The target is the ribosomal protein S18 acetylase RimI from Actinomycetes, and the binder is a minibinder of 63 residues.

Target sequence: MPAEHDPRLVTLRPVTLDDAEAYVRCHVDCLTETYAAIMPPAFAEQHRQAIPDTVAQTRAAWAAADEQPEPRTHAWLARDPDGEVVGVVRSGPGTQDWERALGAPPTDVGWQLHHLYTRARTHGTGLGRRLLDAAVGDHATYLWILDGNPRADRFYRRHGFAPDGGTLTCGPSWFHRPMYRLVRPPAR
Starting binder sequence: MDEILNYNLFKIIDSEEYNAERKVDKKTGNIYYLIRKADGSGEDEVYVLKIYDEFYVLEKRKK

Modelled complex:
Amino acid sequence: MPAEHDPRLVTLRPVTLDDAEAYVRCHVDCLTETYAAIMPPAFAEQHRQAIPDTVAQTRAAWAAADEQPEPRTHAWLARDPDGEVVGVVRSGPGTQDWERALGAPPTDVGWQLHHLYTRARTHGTGLGRRLLDAAVGDHATYLWILDGNPRADRFYRRHGFAPDGGTLTCGPSWFHRPMYRLVRPPAR
Amino acid sequence: MDEILNYNLFKIIDSEEYNAERKVDKKTGNIYYLIRKADGSGEDEVYVLKIYDEFYVLEKRKK
């Protein structure tokens, strides 16, 4: 056998429909890892209980998006050498329905990073930047970041994002925590 | 229903205290629940729990 795998060596690719369960489980694991210190235990419990519904919804959404012309939603995942999903990213047109339902202030930035998460064991390896680049390319892009997540704030600011003054209050799944919007202008 | 905002919503949906009817919006594929107390108290109050992936929105529907 060649040298043993470095667990930080990962491959990125666009999702396929068969990836939906592994993608969603990674996403939920990352939510748990990221927010354990600032969310009640019910946060993680709720997202875990929602997995079957979320998998079905995700698969349906990807199938529908595959039939749309550009611009459309895209998702990517990263797998480690053992085949485990260790990173997930989704991007596409804003404004999403949940943003409208929560009264998000308007923006003329049309591309949105919907979520980007990496498992904690991959932090410090550059995986977040690789997923960001795959999902957003040269688009002018906005995202929402939960108040009280300084690691994510530093990451996005390092990559050219800055607040635009937009804020909203999340619904019950995020325990009514505030979020703020970050924007990055297009490349060149 | 205000205390529902601080609980795991699936515990509320699965409880005997509430009737929760699961729906799928055919235009979007999004799931929502129509929730009312099982004992008929507050019978003119219906809550709509809309699920947009990890973002839930809870609305009170007026009769």

The structures and the effects described here are all computed, and none has been tested at the bench.

The first mutant carries N6K, in a loop near the binder's N-terminus. It is disfavored by the calculation, and the incumbent stays. N6 only grazes target F175, and the model finds no reliable placement for K6. So slight a contact does not explain the result.

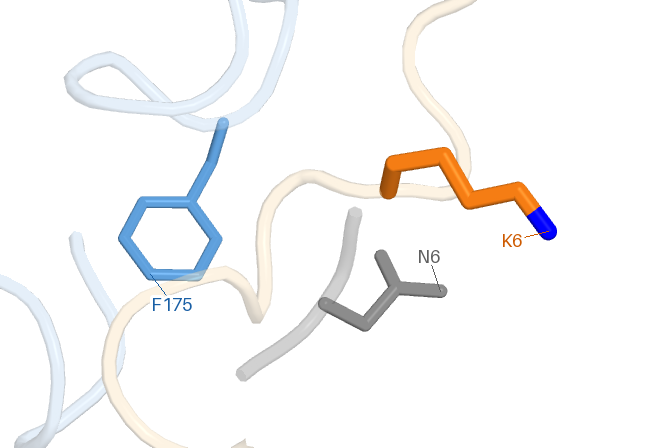
Close-up of N6K laid onto the earlier pose, with the old side chain in gray, the new one in orange and target F175 in blue. The close-ups each come from a single predicted structure, whose polar contacts are dashed; some don't hold up in repeat predictions, and the text doesn't count them.

The next mutation is I13Q, on the binder's helix. The mutant is predicted to bind more tightly and becomes the incumbent. I13 has no steady partner on the target, whereas Q13 hydrogen-bonds to target Q46, probably because a polar side chain suits a polar neighbor better than isoleucine does. Nearby, the backbones of N6 and Y7 gain hydrogen bonds to target H176. L9 exchanges its backbone bond to Q46 for a backbone-to-backbone one with P172, and F10 moves off Q46.

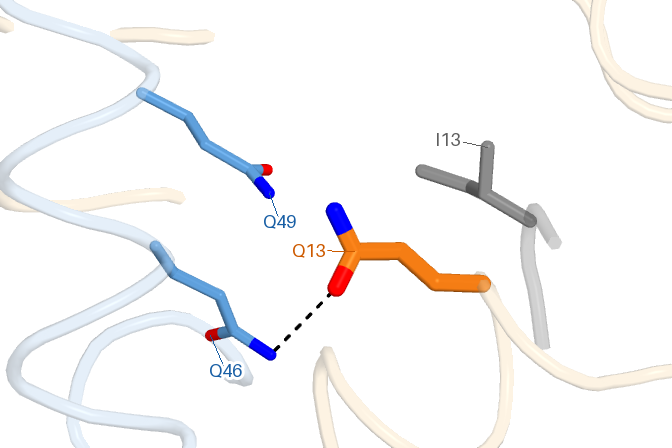
Close-up of I13Q, with the old binder laid onto the new pose and target residues Q46 and Q49 drawn.

D14N, one position along the same helix, removes a negative charge. The predicted effect is positive, and N14 is carried forward. Neither D14 nor N14 has a steady contact with the target, and two contacts elsewhere disappear: F10 with target F175, and Y56 with target P172. The contacts therefore do not account for the gain.

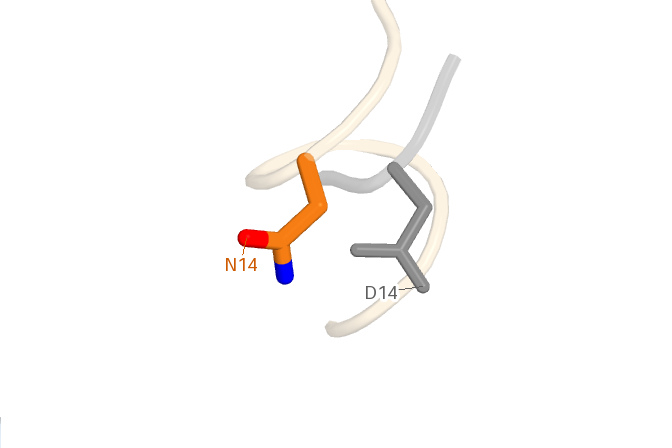
Close-up of D14N, where no target residue is close enough to be drawn.

A quadruple mutant follows, L5P/F10K/E54D/Y56G, which touches the N-terminal loop, the helix, a loop before the last strand and that strand itself. It is much less likely to bind, by the model, and is dropped. In the incumbent, L5 lightly touches target H176, F10 lies against A42, E54 rests on W174 while its backbone bonds to S173 and W174, and Y56 meets S173 through both side chain and backbone. None of the replacements is placed reliably. Glycine at 56 removes an aromatic side chain, which may contribute, but the four effects cannot be separated.

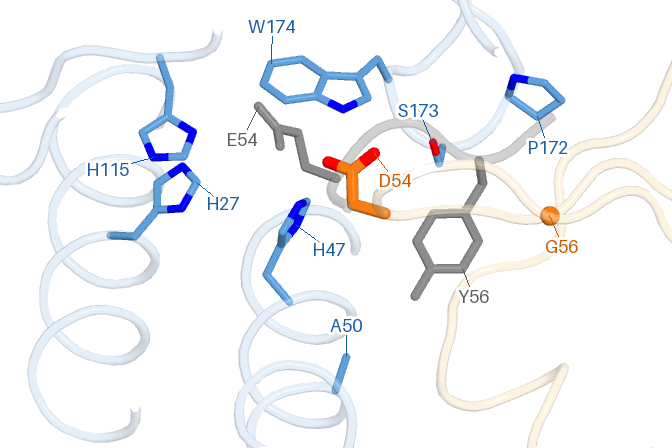
Close-up of E54D and Y56G, with target residues including H27, H47, P172, S173 and W174.

The mutant L9V/I31V/L49E/E54P alters the helix, two strands and the loop at 54. It is predicted to impair binding severely, so the incumbent is unchanged. L9 covers target Q46, P172 and S173, I31 sits against D53 and Q57, and L49 is only marginally in touch with P172. No dependable pose emerges for the mutant. Proline has no backbone N–H to offer a hydrogen bond, a possible handicap at 54, where the backbone bonds to the target, though the other three mutations may matter as much.

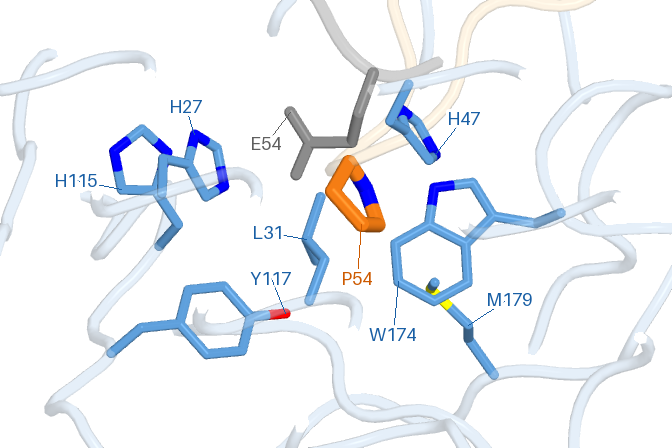
Close-up of E54P laid onto the earlier pose, with target residues including H27, L31, H47 and W174.

Next comes Y7K/Y33E/L49V/F55Y, spread over the N-terminal loop and three strands. The calculation disfavors it strongly, and the incumbent remains. Y7 bonds to target H176 through its backbone, Y33 makes a faint contact with D53, L49 another with P172, and F55 lies among W98, W174 and M179. The new side chains have no trustworthy positions. Glutamate at 33 would bring a negative charge toward the acidic target D53, a plausible penalty, but one that cannot be isolated here.

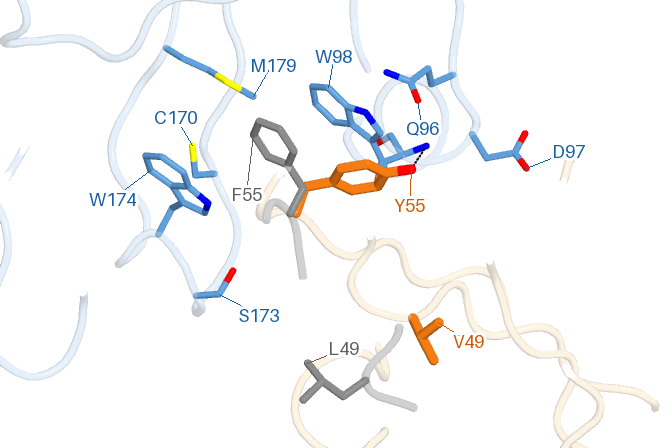
Close-up of F55Y and L49V, with target residues including W98, S173, W174 and M179.

L5P/N8F/F10M/F55Y again combines the N-terminal loop, the helix and the last strand. This mutant is predicted to bind more weakly, and it is not kept. The binder settles in a different pose. P5 now meets target S173, F8 has no steady partner where N8 had F175, and M10 leaves A42 for Q49. Y55 keeps W98 but trades W174 and M179 for A101 and P172. With the whole pose shifted, the loss cannot be assigned to any single mutation.

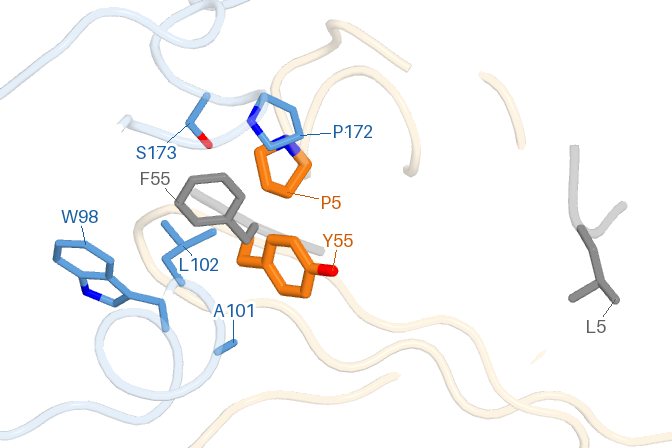
Close-up of F55Y and L5P, with the old binder laid onto the new pose and target residues W98, A101, L102, P172 and S173 drawn.

In N6K/F10Y/D53G/E54F, two mutations lie near the N-terminus and two in the loop before the last strand. The mutant is strongly favored by the calculation and becomes the incumbent. K6 keeps the backbone bond to target H176, and Y10 stays against A42. At 53, the binder's aspartate gives up a salt bridge with target R90, while the backbone of G53 bonds to Q57. The largest change is at 54: E54 touched only W174, but F54 reaches H27, V28, L31, H47 and T54 of the target and retains the backbone bonds to S173 and W174. Y56 also gains contact with H47. A large nonpolar ring probably suits this partly greasy pocket better than a charge, although the four mutations were made together.

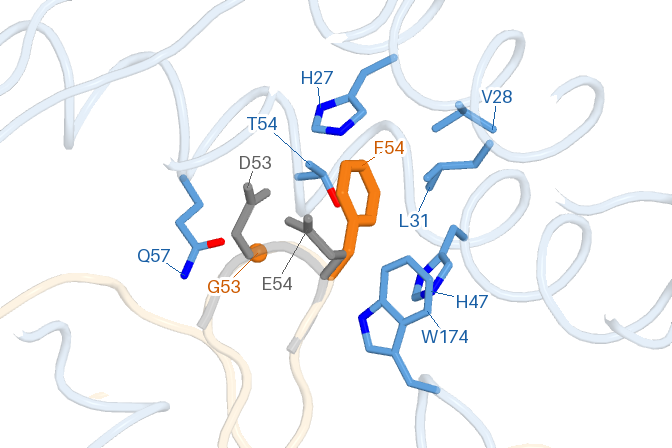
Close-up of E54F and D53G, with target residues H27, V28, L31, H47, T54, Q57 and W174.

N8P/F54Y/Y56F/L58E changes one loop residue near the N-terminus and three positions at or beside the last strand. Its predicted effect is strongly negative, and the incumbent holds. N8 rests on target F175, F54 fills its pocket, Y56 touches H47 and S173, and L58 brushes P172. The model gives no reliable arrangement for the replacements. A charged glutamate in place of leucine at 58 is one possible cause among four.

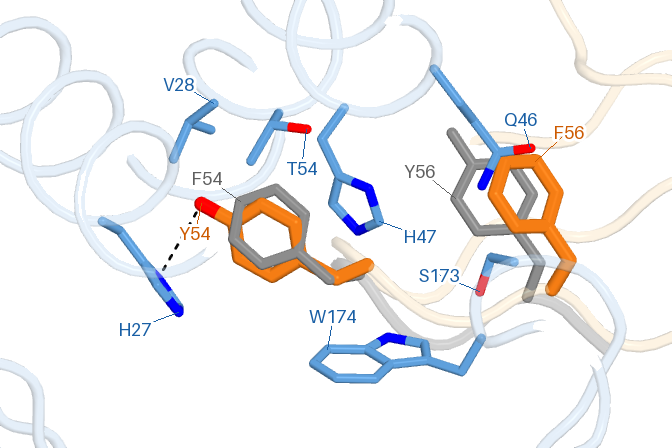
Close-up of F54Y and Y56F, with target residues including H27, V28, Q46, H47 and S173.

Y7R/V46E/F54E/Y56M is the next mutant, with V46 in a loop that has no steady target contact. It is predicted to bind far more weakly and is set aside. R7 keeps the backbone bond to target H176, and E46 still touches nothing steadily. E54 gains a hydrogen bond to H27 and returns to W174, but loses V28, L31, H47 and T54. M56 keeps S173 and loses H47. One polar bond may not repay the lost nonpolar contact at 54, though the other mutations could share the blame.

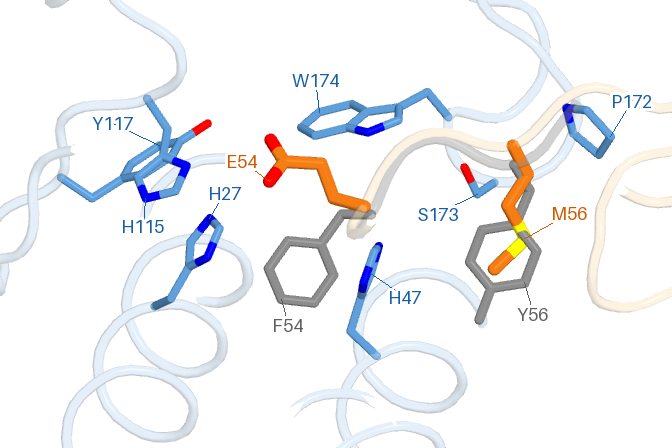
Close-up of F54E and Y56M, with target residues including H27, H47, P172, S173 and W174.

F54H tests the loop position alone. The mutant is far less likely to bind, by the model, and F54 stays. Histidine is aromatic too, but smaller and more polar than phenylalanine, which may suit the pocket less well. No reliable pose is available to show which contacts survive.

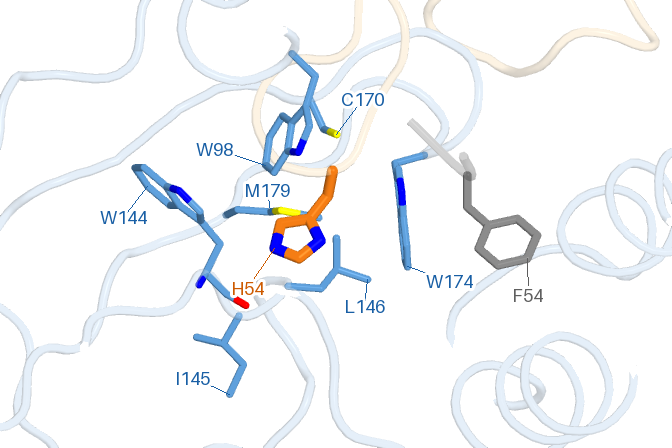
Close-up of F54H laid onto the earlier pose, with target residues including W98, L146, W174 and M179.

L58V, near the end of the last strand, shortens a nonpolar side chain. It is predicted to impair binding badly, so L58 is retained. Leucine makes only a marginal contact with target P172, and valine has no dependable placement. The contacts do not explain so large an effect.

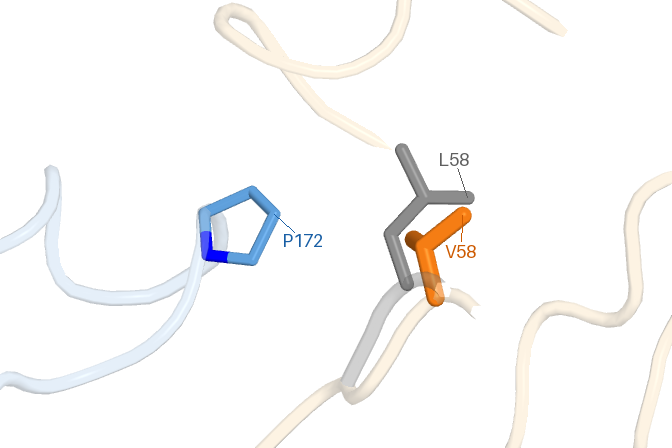
Close-up of L58V, with target P172 drawn.

Y56W exchanges one aromatic residue for a larger one on the last strand. The calculation disfavors it heavily, and the incumbent is unchanged. W56 keeps target S173, including the backbone bond, but leaves H47 for Q46. Around it, Y7 loses its backbone bond to H176 and L9 loses both its contacts with P172, while Y7, N8 and L58 pick up contacts with F175, Q46 and P172 respectively. The bulkier side chain may disturb its surroundings more than it adds.

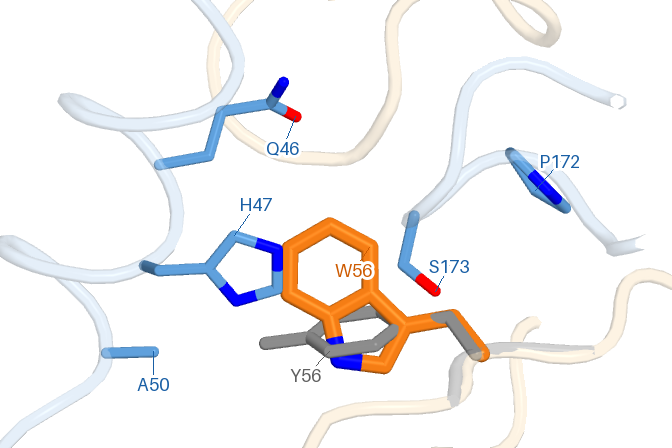
Close-up of Y56W, with target residues Q46, H47, A50, P172 and S173.

F54D returns to the loop with a small, negatively charged side chain. It is predicted to bind much more weakly and is rejected. D54 keeps only the backbone bonds to target S173 and W174; every side-chain contact in the pocket is gone. Y7 again loses H176 and L9 loses P172, despite new contacts from Y7 to F175, L9 to Q46 and Y10 to Q49. The backbone bonds alone are apparently not enough: the position seems to need its nonpolar bulk.

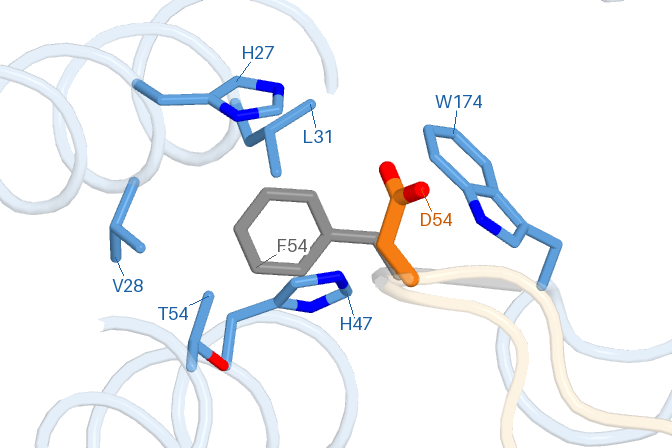
Close-up of F54D, with target residues H27, V28, L31, H47, T54 and W174.

I31H/F54Y/F55Q/Y56K replaces one residue in a central strand and three consecutive ones at 54 to 56. The predicted effect is severely negative, and none of the mutations is kept. I31 lies on target D53, F55 sits among W98, W174 and M179, and F54 and Y56 hold the contacts already described. No reliable pose replaces them. Losing aromatic side chains at both 55 and 56 is a reasonable suspect, but not an isolated one.

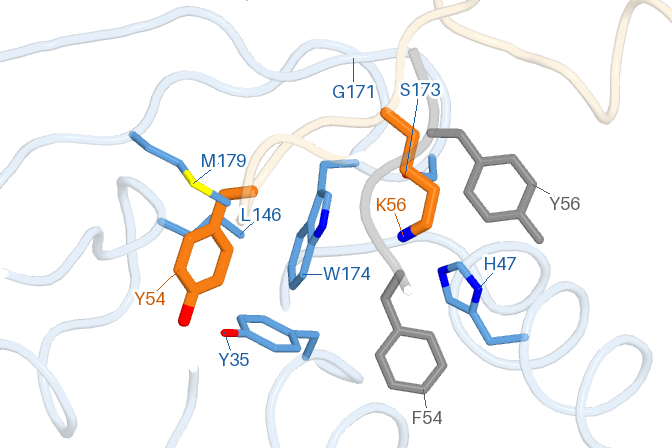
Close-up of F54Y and Y56K laid onto the earlier pose, with target residues including H47, S173, W174 and M179.

L9A/Y52N/G53N/Y56F affects the helix, a strand, the adjoining loop and the last strand. It is strongly disfavored, and the incumbent remains. L9 covers target Q46, P172 and S173, Y52 lies on D97 and W98, and the backbone of G53 bonds to Q57. The mutant's own contacts cannot be read with any confidence. Alanine and asparagine offer less surface than leucine and tyrosine, which may cost contact at 9 and 52.

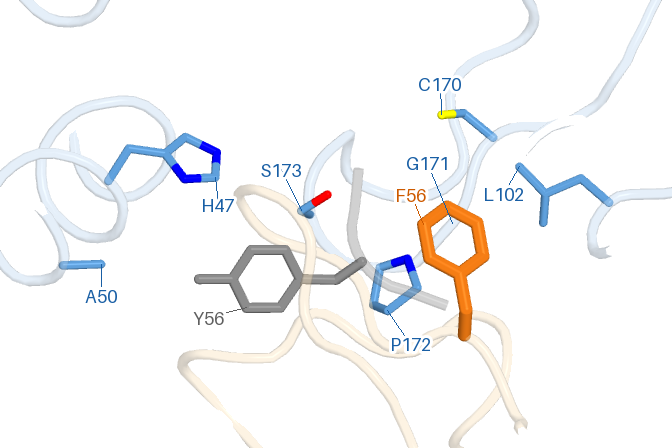
Close-up of Y56F laid onto the earlier pose, with target residues including H47, A50, P172 and S173.

F55H, on the last strand, swaps one aromatic ring for a more polar one. The model predicts essentially no change, so F55 stays in the incumbent. H55 keeps target W98, W174 and M179 and adds a hydrogen bond to W174. The new bond may offset the loss of nonpolar character.

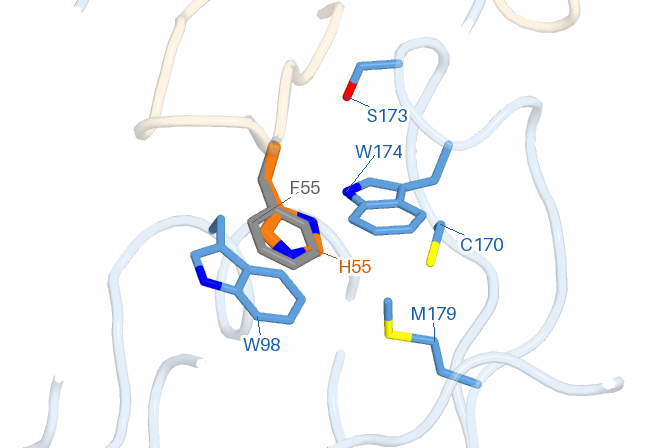
Close-up of F55H, with target residues W98, C170, S173, W174 and M179.

L5E/L9M/L49A/G53K alters three leucines and the loop glycine. This mutant is far less likely to bind, by the model, and is discarded. L5 and L49 make only marginal contacts, with target H176 and P172, while L9 and G53 are more firmly engaged. No dependable pose is found. Lysine at 53 adds a charge close to target R90, so repulsion is possible, but the other mutations are not excluded.

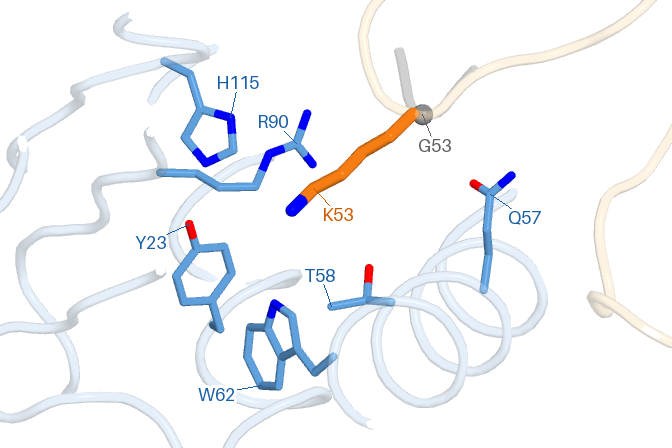
Close-up of G53K laid onto the earlier pose, with target residues including Q57, T58, W62 and R90.

The best design is therefore the mutant that introduced F54, which also carries Q13 and N14. It is predicted to bind far more tightly than the start.

Final binder sequence: MDEILKYNLYKIQNSEEYNAERKVDKKTGNIYYLIRKADGSGEDEVYVLKIYGFFYVLEKRKK

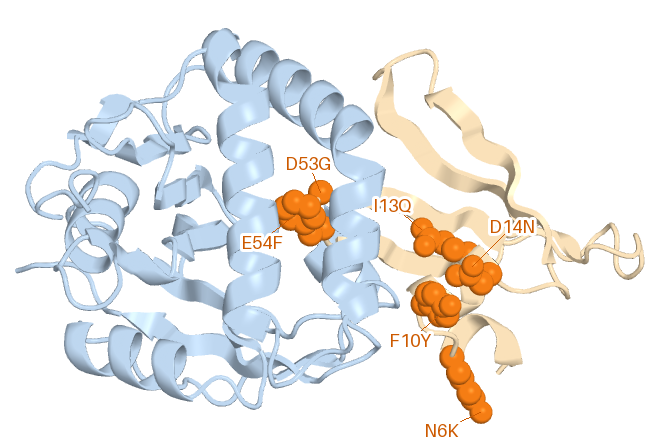
The whole final complex, with the target in pale blue, the binder in pale orange and the side chains that differ from the start as orange spheres.

For this target, the predictions favor a binder whose last strand and preceding loop carry most of the interface. Position 54 wants phenylalanine, facing target H27, V28, L31, H47 and T54. Histidine and aspartate each fail there alone; glutamate and tyrosine fail only in company, so their verdicts are less certain. Position 56 favors tyrosine against H47 and S173: tryptophan fails alone, while phenylalanine, methionine, lysine and glycine appear only in losing combinations. Position 55 accepts phenylalanine or histidine beside W98, W174 and M179. Leucine is best kept at 58, where even valine is costly for reasons the contacts do not show.

On the helix, glutamine at 13 and asparagine at 14 are each supported singly, the first by its bond to Q46. Leucine at 9 covers Q46, P172 and S173, and every combination that replaces it loses. Tyrosine at 10 and glycine at 53 arrive with F54, so their own worth is unproven. Lysine at 6 is disfavored alone in the starting design yet present in the best one, so its value may depend on context. R22, in a salt bridge with target D53, is never varied and is sensibly kept. Above all, the predictions advise against placing a charge in the pocket at 54 or changing several contact residues at once.